# Reading a nanobody interface on a YceI-like protein

The target was a lipid/polyisoprenoid-binding YceI-like domain-containing protein from Myxococcota, and the binder was a 126-residue nanobody.

Target sequence: MRGFEFCETMAGSFHLVDSPSDERPMSFTIRARSRGLLDFLRKPEVEIEGEIDAEGFADHRYLSGRLGLDVVRTGTLPYSFEFTANDGRRCAFAGRKTVRPGDLMTSMTVLPGVLVGDGGALIGEALLRFDLRSDLLRFLRSFRATR

Starting nanobody: QVQLVETGGGLVQPGGSLRLSCTASGFTIIKYFMRWVRQAPGKGLEWLSGISAKSGTTTYADSVKGRFTISRDNAKNTLYLQMNSLQPDDTAVYFCAAIRIQNSLGSFVIDFIDYWGQGTQVTVSS

A model of the two together, with the target as the first chain:
């Protein structure tokens, strides 16, 4: 069954809601992989795995989750993944690019999101960007067919 | 139809006070983490204050702690920001925002709702 994969890095900052003045660096790098081309055509979504680095909160932690790619129908690119924080808590990130045809450069490269804790509690807010200048060629070259 | 409408902005002298209001329609604010964010001319967004959905726990950025007070009136579906001791560098557009997590952990399907108002201008000058 044929499919595809690509890699993406997003970088920016986050804060925890109980320490809002403490903005710290955050990034993640993911490998995204479709389950197969037919599955993707039925549900435009890919599985993601990789690493999150939220300074002092989750340093070099493995992540796994999903990325929605049904931008034509929904107008959005939702990222959702889980990871374990430095203190052992199970956490999640949920972010969403809202694609605007009149402002594709910003809306496709900017990812606001949240950090989620136990019971679905909001524990942090984040703003990440895709750096076109440094990362665009690497991103485009990362696409490949699978099996 | 969902809407957040900020009011109470305006021109004030240094050392003055303003009270901002943010009235929600189409949803109930008690279910949301409510927050105030501002954007000064030519700058990015600055998170100022938040009030948690259930507990009503408040938090403040260091830049406004002691001068600004967030509160809510659930019966009026309205969020407030009392701003005291205003200075020229408080000049900005002030936004009200509401956020709620929709899905729990363990499903890999996590989403959130993030509603924003259009903002109200606050200008602090002599």

The site lay mostly on the target's β-strands, with a loop at one side. The nanobody's third binding loop, CDR3, made backbone hydrogen bonds to target S80 and R96, while its framework residue W47 rested against target H15 and P20. Salt bridges joined binder R35 to target E125 and binder D111 to target R96.

Every structure and outcome here comes from a model's prediction, with no experiment behind it. Each variant was made from the running best, initially the starting nanobody, and compared with it. All changes are in the binder, and numbering runs sequentially along each chain rather than following an antibody scheme.

## 1. R35I + G106R

With R35I + G106R, the modelled interface deteriorated sharply. Binder R35, in CDR1, had paired with target E125, while G106 in CDR3 had no stable partner. The variant could not be placed reliably on the target. Isoleucine cannot form a salt bridge, which is a plausible cause, although the new arginine may have contributed.

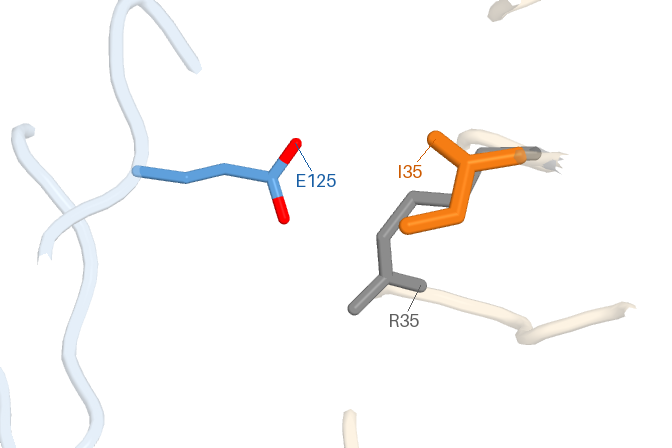
R35I is overlaid on the earlier pose near target E125, with the old side chain gray, the new one orange and the target blue. Only one of the repeated predictions is pictured each time, with dashes for its possible hydrogen bonds; the text goes by what most predictions agree on, which may be fewer bonds.

## 2. F108H + D114R

F108H + D114R was predicted to destabilize the complex. In CDR3, F108 had lain against target G65, R66 and E82, whereas D114 made no lasting contact. No dependable binding geometry emerged, so the effect of a more polar ring could not be separated from that of the charge reversal.

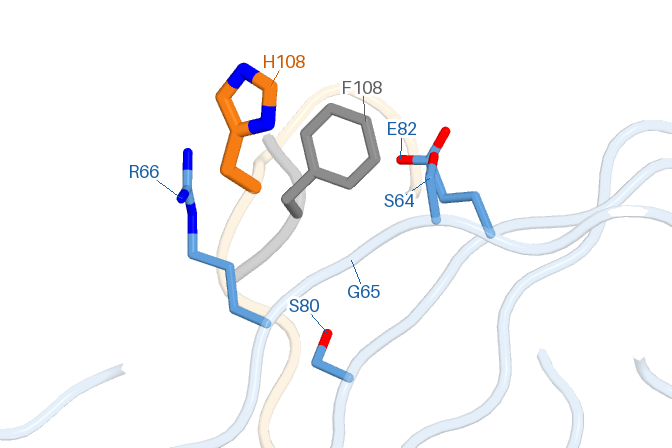
F108H is shown with target S64, G65, R66, S80 and E82.

## 3. F33L

The single change F33L brought a large predicted loss. This CDR1 phenylalanine had nestled against target V17 and L122, and with leucine the nanobody's placement became uncertain. Leucine is also hydrophobic, so the patch probably called for the reach or flat shape of the ring as well.

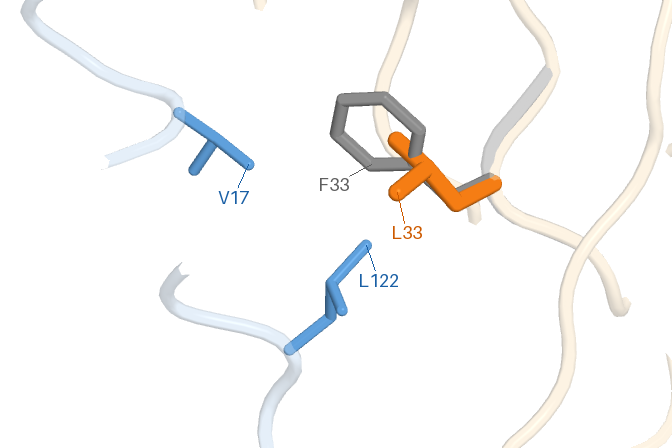
F33L is overlaid on the earlier pose beside target V17 and L122.

## 4. F112H + D114W

Combining F112H + D114W was predicted to destabilize the complex severely. Binder F112, in CDR3, had covered target A94, G95, G113 and V114. Alanine and glycine leave a strand surface open for a ring to lie on, and polar histidine may suit it less well. With no trustworthy pose, and a bulky tryptophan added nearby, that remained an inference.

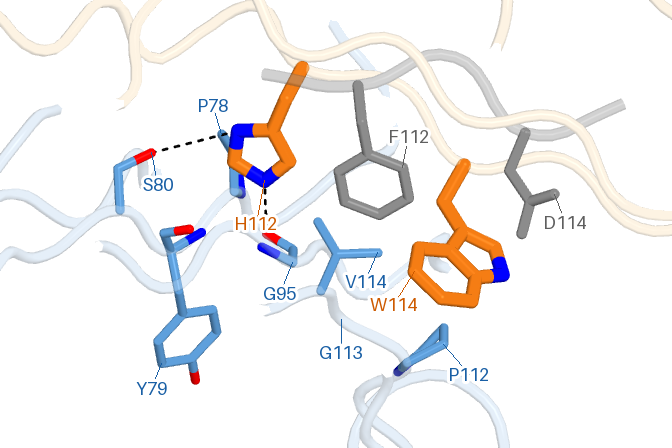
F112H + D114W appears with target residues including P78, Y79, S80, G95, G113 and V114.

## 5. G106R + V109Q

The modelled interface deteriorated with G106R + V109Q. Neither CDR3 position had been doing much directly: G106 lacked a regular partner, and V109 only grazed target R66 and S80. Those sparse contacts do not explain why the variant had no convincing pose. Replacing a flexible glycine may have restricted the loop.

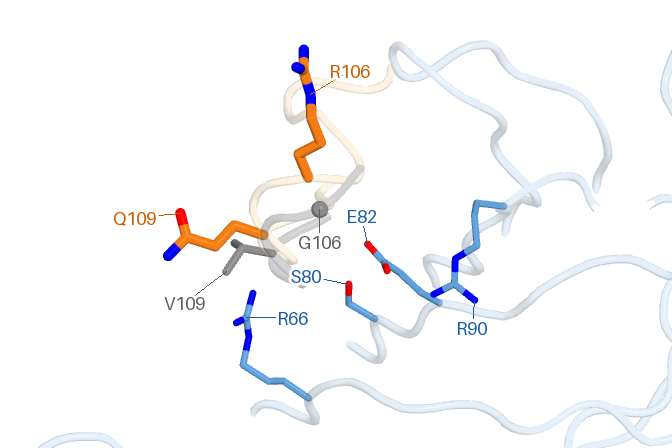
G106R + V109Q is shown near target R66, S80, E82 and R90.

## 6. I99W

I99W produced a steep predicted loss. Near the base of CDR3, I99 had only brushed target V114 and L122, and the tryptophan version could not be positioned with confidence. Light contact need not mean spare room, and the large, rigid indole may have crowded the target or the nanobody's own loops.

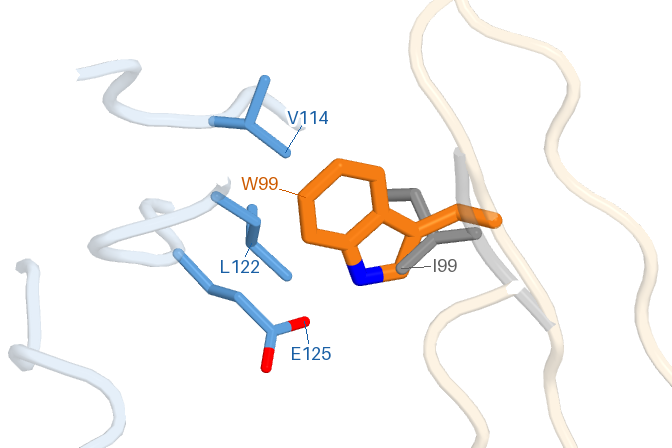
I99W is superimposed on the earlier pose with target V114, L122 and E125.

## 7. F33W + G106H

F33W + G106H came out as a predicted loss. The model gave no reliable picture of tryptophan taking over the phenylalanine's contacts with target V17 and L122. Together with F33L, this suggests a preference for phenylalanine's particular size, though the histidine replacing binder G106 could also have been responsible.

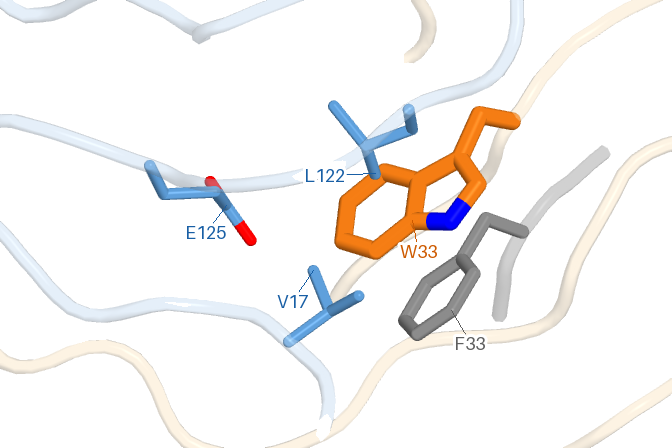
F33W is shown beside target V17, L122 and E125.

## 8. V109T

V109T left the modelled interface essentially unchanged. Valine had skimmed target R66 and S80, and threonine skimmed only S80. The two side chains have similar branched shapes, and the added hydroxyl apparently found nothing useful to do. The starting nanobody remained the running best.

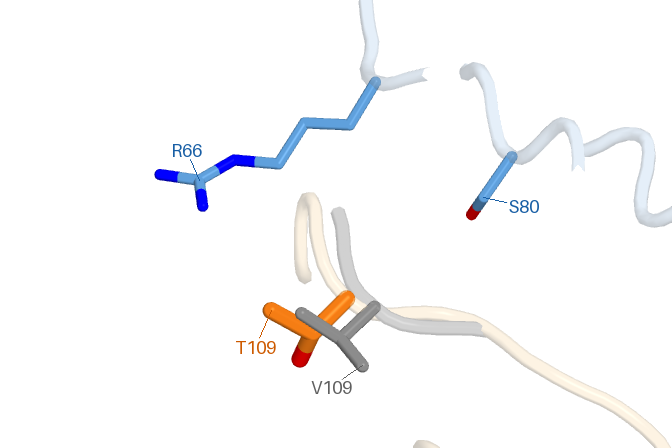
V109T appears next to target R66 and S80.

## 9. Q102I + F108D

With Q102I + F108D, the modelled interface improved greatly, and the variant became the running best. Binder F108 had contacted target G65, R66 and E82 and made a backbone hydrogen bond to S80, whereas aspartate merely grazed R66. Position 102, also in CDR3, had no persistent contact before or after.

These contacts do not explain the gain. Aspartate may complement the positive charge of target R66, or either change may have favored a better loop shape. Both were carried forward, and neither can be credited alone.

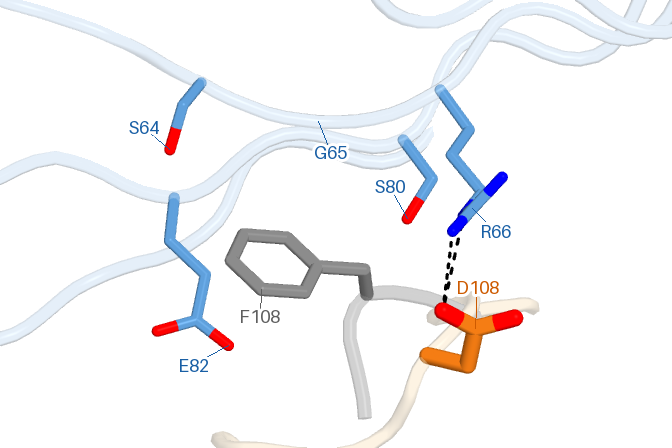
F108D is shown with target S64, G65, R66, S80 and E82.

## 10. R35F + I110V

R35F + I110V was predicted to destabilize the complex badly. Binder R35 had both leaned on target E125 and paired with its charge. In CDR3, I110 had touched target A92 and A94 while its backbone bonded to S80. The variant's placement was unresolved. Losing the salt bridge would fit variant 1, but the shorter valine may also have cost some packing.

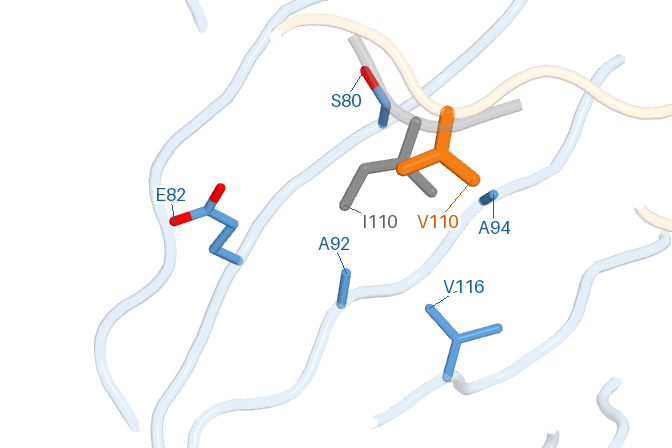
I110V appears among target S80, E82, A92, A94 and V116.

## 11. F112Q

On its own, F112Q caused a large predicted loss. The ring had spread across target A94, G95, R96 and V114, and glutamine yielded no credible pose. This variant isolated position 112, supporting the idea that a flexible, polar side chain is a poor substitute for a flat, nonpolar face on these strands.

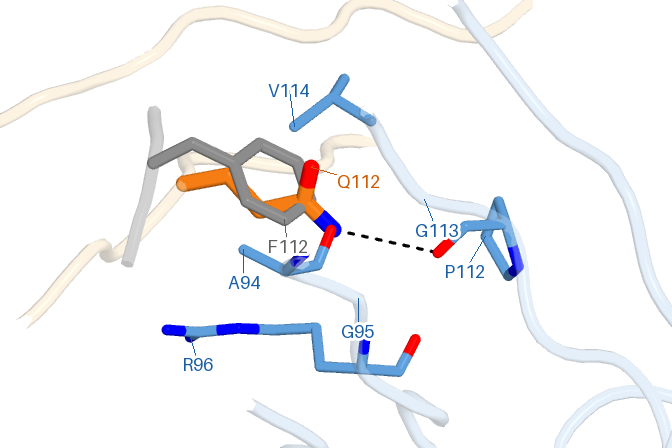
F112Q is shown against target A94, G95, R96, P112, G113 and V114.

## 12. T59V + N103G

T59V + N103G was predicted to stabilize the complex, and both changes joined the running best. In CDR2, T59 had hydrogen-bonded to the backbone of target V17, while valine instead sat against D18 and P20 in the same target loop. Binder position 103, in CDR3, stayed in glancing contact with target G120.

Elsewhere, binder F112 gained packing on target G113 and lost it on R96, while binder F33 and I110 lost it on target V17 and A92, respectively. Valine's nonpolar fit against proline may have helped, as may glycine's backbone freedom.

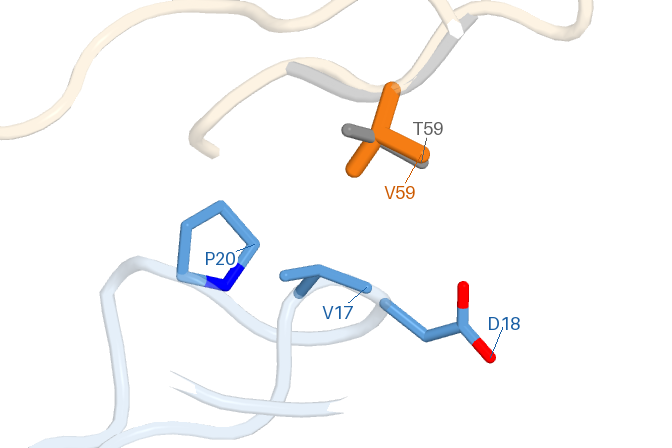
T59V appears beside target V17, D18 and P20.

## 13. R35Q + F112L

The modelled interface deteriorated markedly under R35Q + F112L. Neutral glutamine could not reproduce the salt bridge to target E125, and leucine lacked the ring that had covered target A94, G95, G113 and V114. Either could account for the loss, and the predicted arrangement was too uncertain to tell them apart.

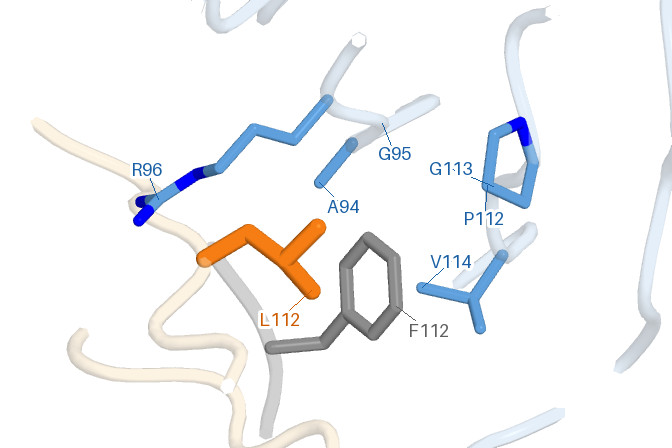
F112L is shown with target A94, G95, R96, P112, G113 and V114.

## 14. V109F

V109F gave a predicted gain and was carried into the running best. Where valine had only brushed target R66 and S80, phenylalanine settled against E45, R66, P78, Y79 and S80. Binder F112 also regained its packing on target R96. The ring seems to have reached a surface beyond the span of valine, which would also explain why the similarly sized threonine made no difference.

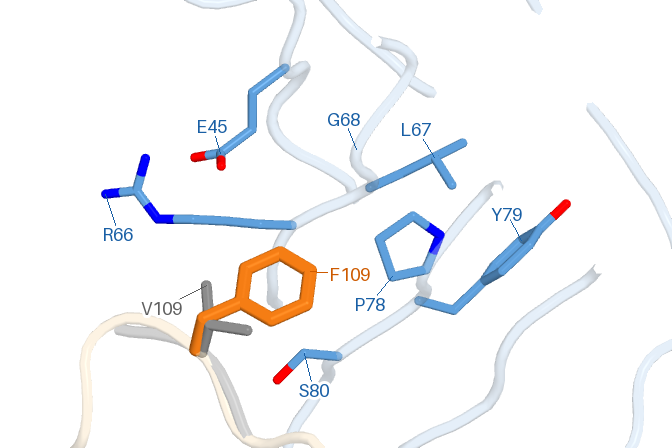
V109F appears among target residues including E45, R66, P78, Y79 and S80.

## 15. I110H + F112N

I110H + F112N led to a heavy predicted loss. Histidine kept the backbone bond to target S80, hydrogen-bonded to E82 and lay against E82 and A92. Asparagine kept the backbone bond to target R96 and added a bond to the backbone of A94, but its packing shrank to V114 alone.

Binder L105 also lost contact with target E82, as did binder F109 with target Y79. The new hydrogen bonds apparently could not repay the lost packing, perhaps because polar groups must shed water to enter an interface.

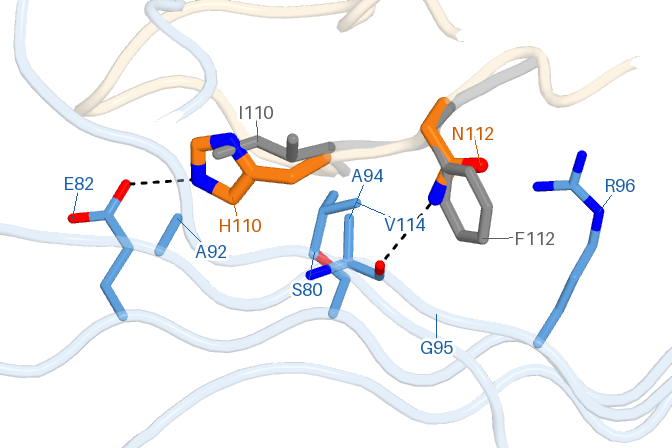
I110H + F112N is shown with target S80, E82, A92, A94, G95, R96 and V114.

## 16. I110T + F112D

I110T + F112D was predicted to destabilize the complex strongly. Binder I110 had made a backbone bond to target S80, and F112 had covered the patch around target G95 and G113. No secure pose remained. Burying a charged aspartate there would probably be costly, although threonine's share of the loss is unknown.

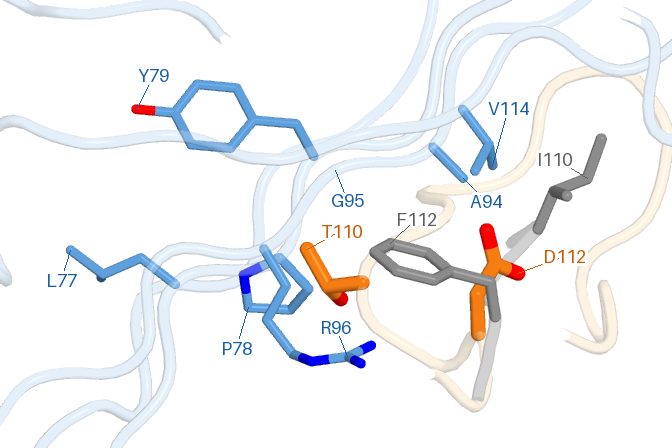
I110T + F112D is overlaid on the earlier pose near target residues including P78, Y79, A94, G95, R96 and V114.

## 17. S107G + I110F

With S107G + I110F, the modelled interface deteriorated sharply. Glycine gave up the CDR3 serine's faint contact with target E82. Phenylalanine retained the backbone bond to target S80 and added packing on A92 and V116. However, binder L105 lost its packing on target R90 and G117, and binder F109 its packing on target Y79. The larger ring may have displaced its neighbors, or glycine may have loosened the loop.

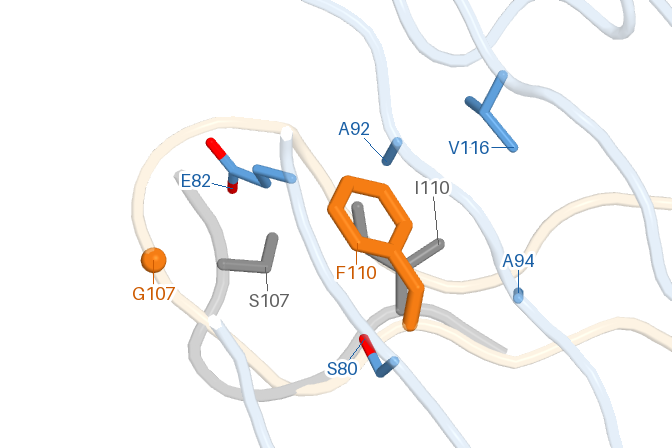
S107G + I110F appears with target S80, E82, A92, A94 and V116.

## The best design and what the target favors

Variant 14 was the overall best. It carried T59V + Q102I + N103G + F108D + V109F, with a confidently modelled interface and a large predicted gain over the start.

Final nanobody: QVQLVETGGGLVQPGGSLRLSCTASGFTIIKYFMRWVRQAPGKGLEWLSGISAKSGTTVYADSVKGRFTISRDNAKNTLYLQMNSLQPDDTAVYFCAAIRIIGSLGSDFIDFIDYWGQGTQVTVSS

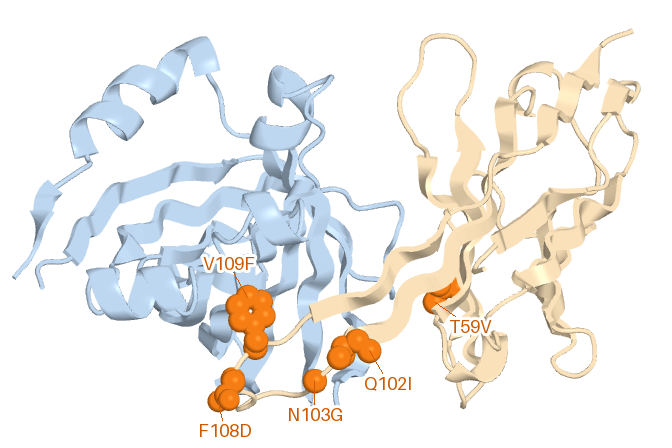
The whole complex is shown with the target pale blue, the binder pale orange and the side chains that differ from the start as orange spheres.

The predictions favor a CDR3 that lays nonpolar side chains across the target's strands. Phenylalanine suited binder position 112, over target G95 and G113, and position 109, beside target P78 and Y79. Binder I99 and I101 met target V114, and binder L105 covered the area around target A92 and G117. Backbone hydrogen bonds tied binder G106, I110 and F112 to target E82, S80 and R96, respectively, and binder D111 supplied a negative partner for R96.

Outside CDR3, the models favor keeping F33 against target V17 and L122, and R35 opposite target E125, although R35 was never changed alone. Binder W47 and D62 contacted the target loop at P20 and S21 but were not varied. The evidence for Q102I + F108D and T59V + N103G supports them only as pairs.

The predictions argue against polar replacements at binder position 112, leucine at 33 and tryptophan at 99. Every variant that altered G106, I110 or D114 also lost ground, though always alongside another change. Extra bulk was favored where it reached unused surface, while new contacts that came with lost packing nearby were not enough to improve the modelled complex.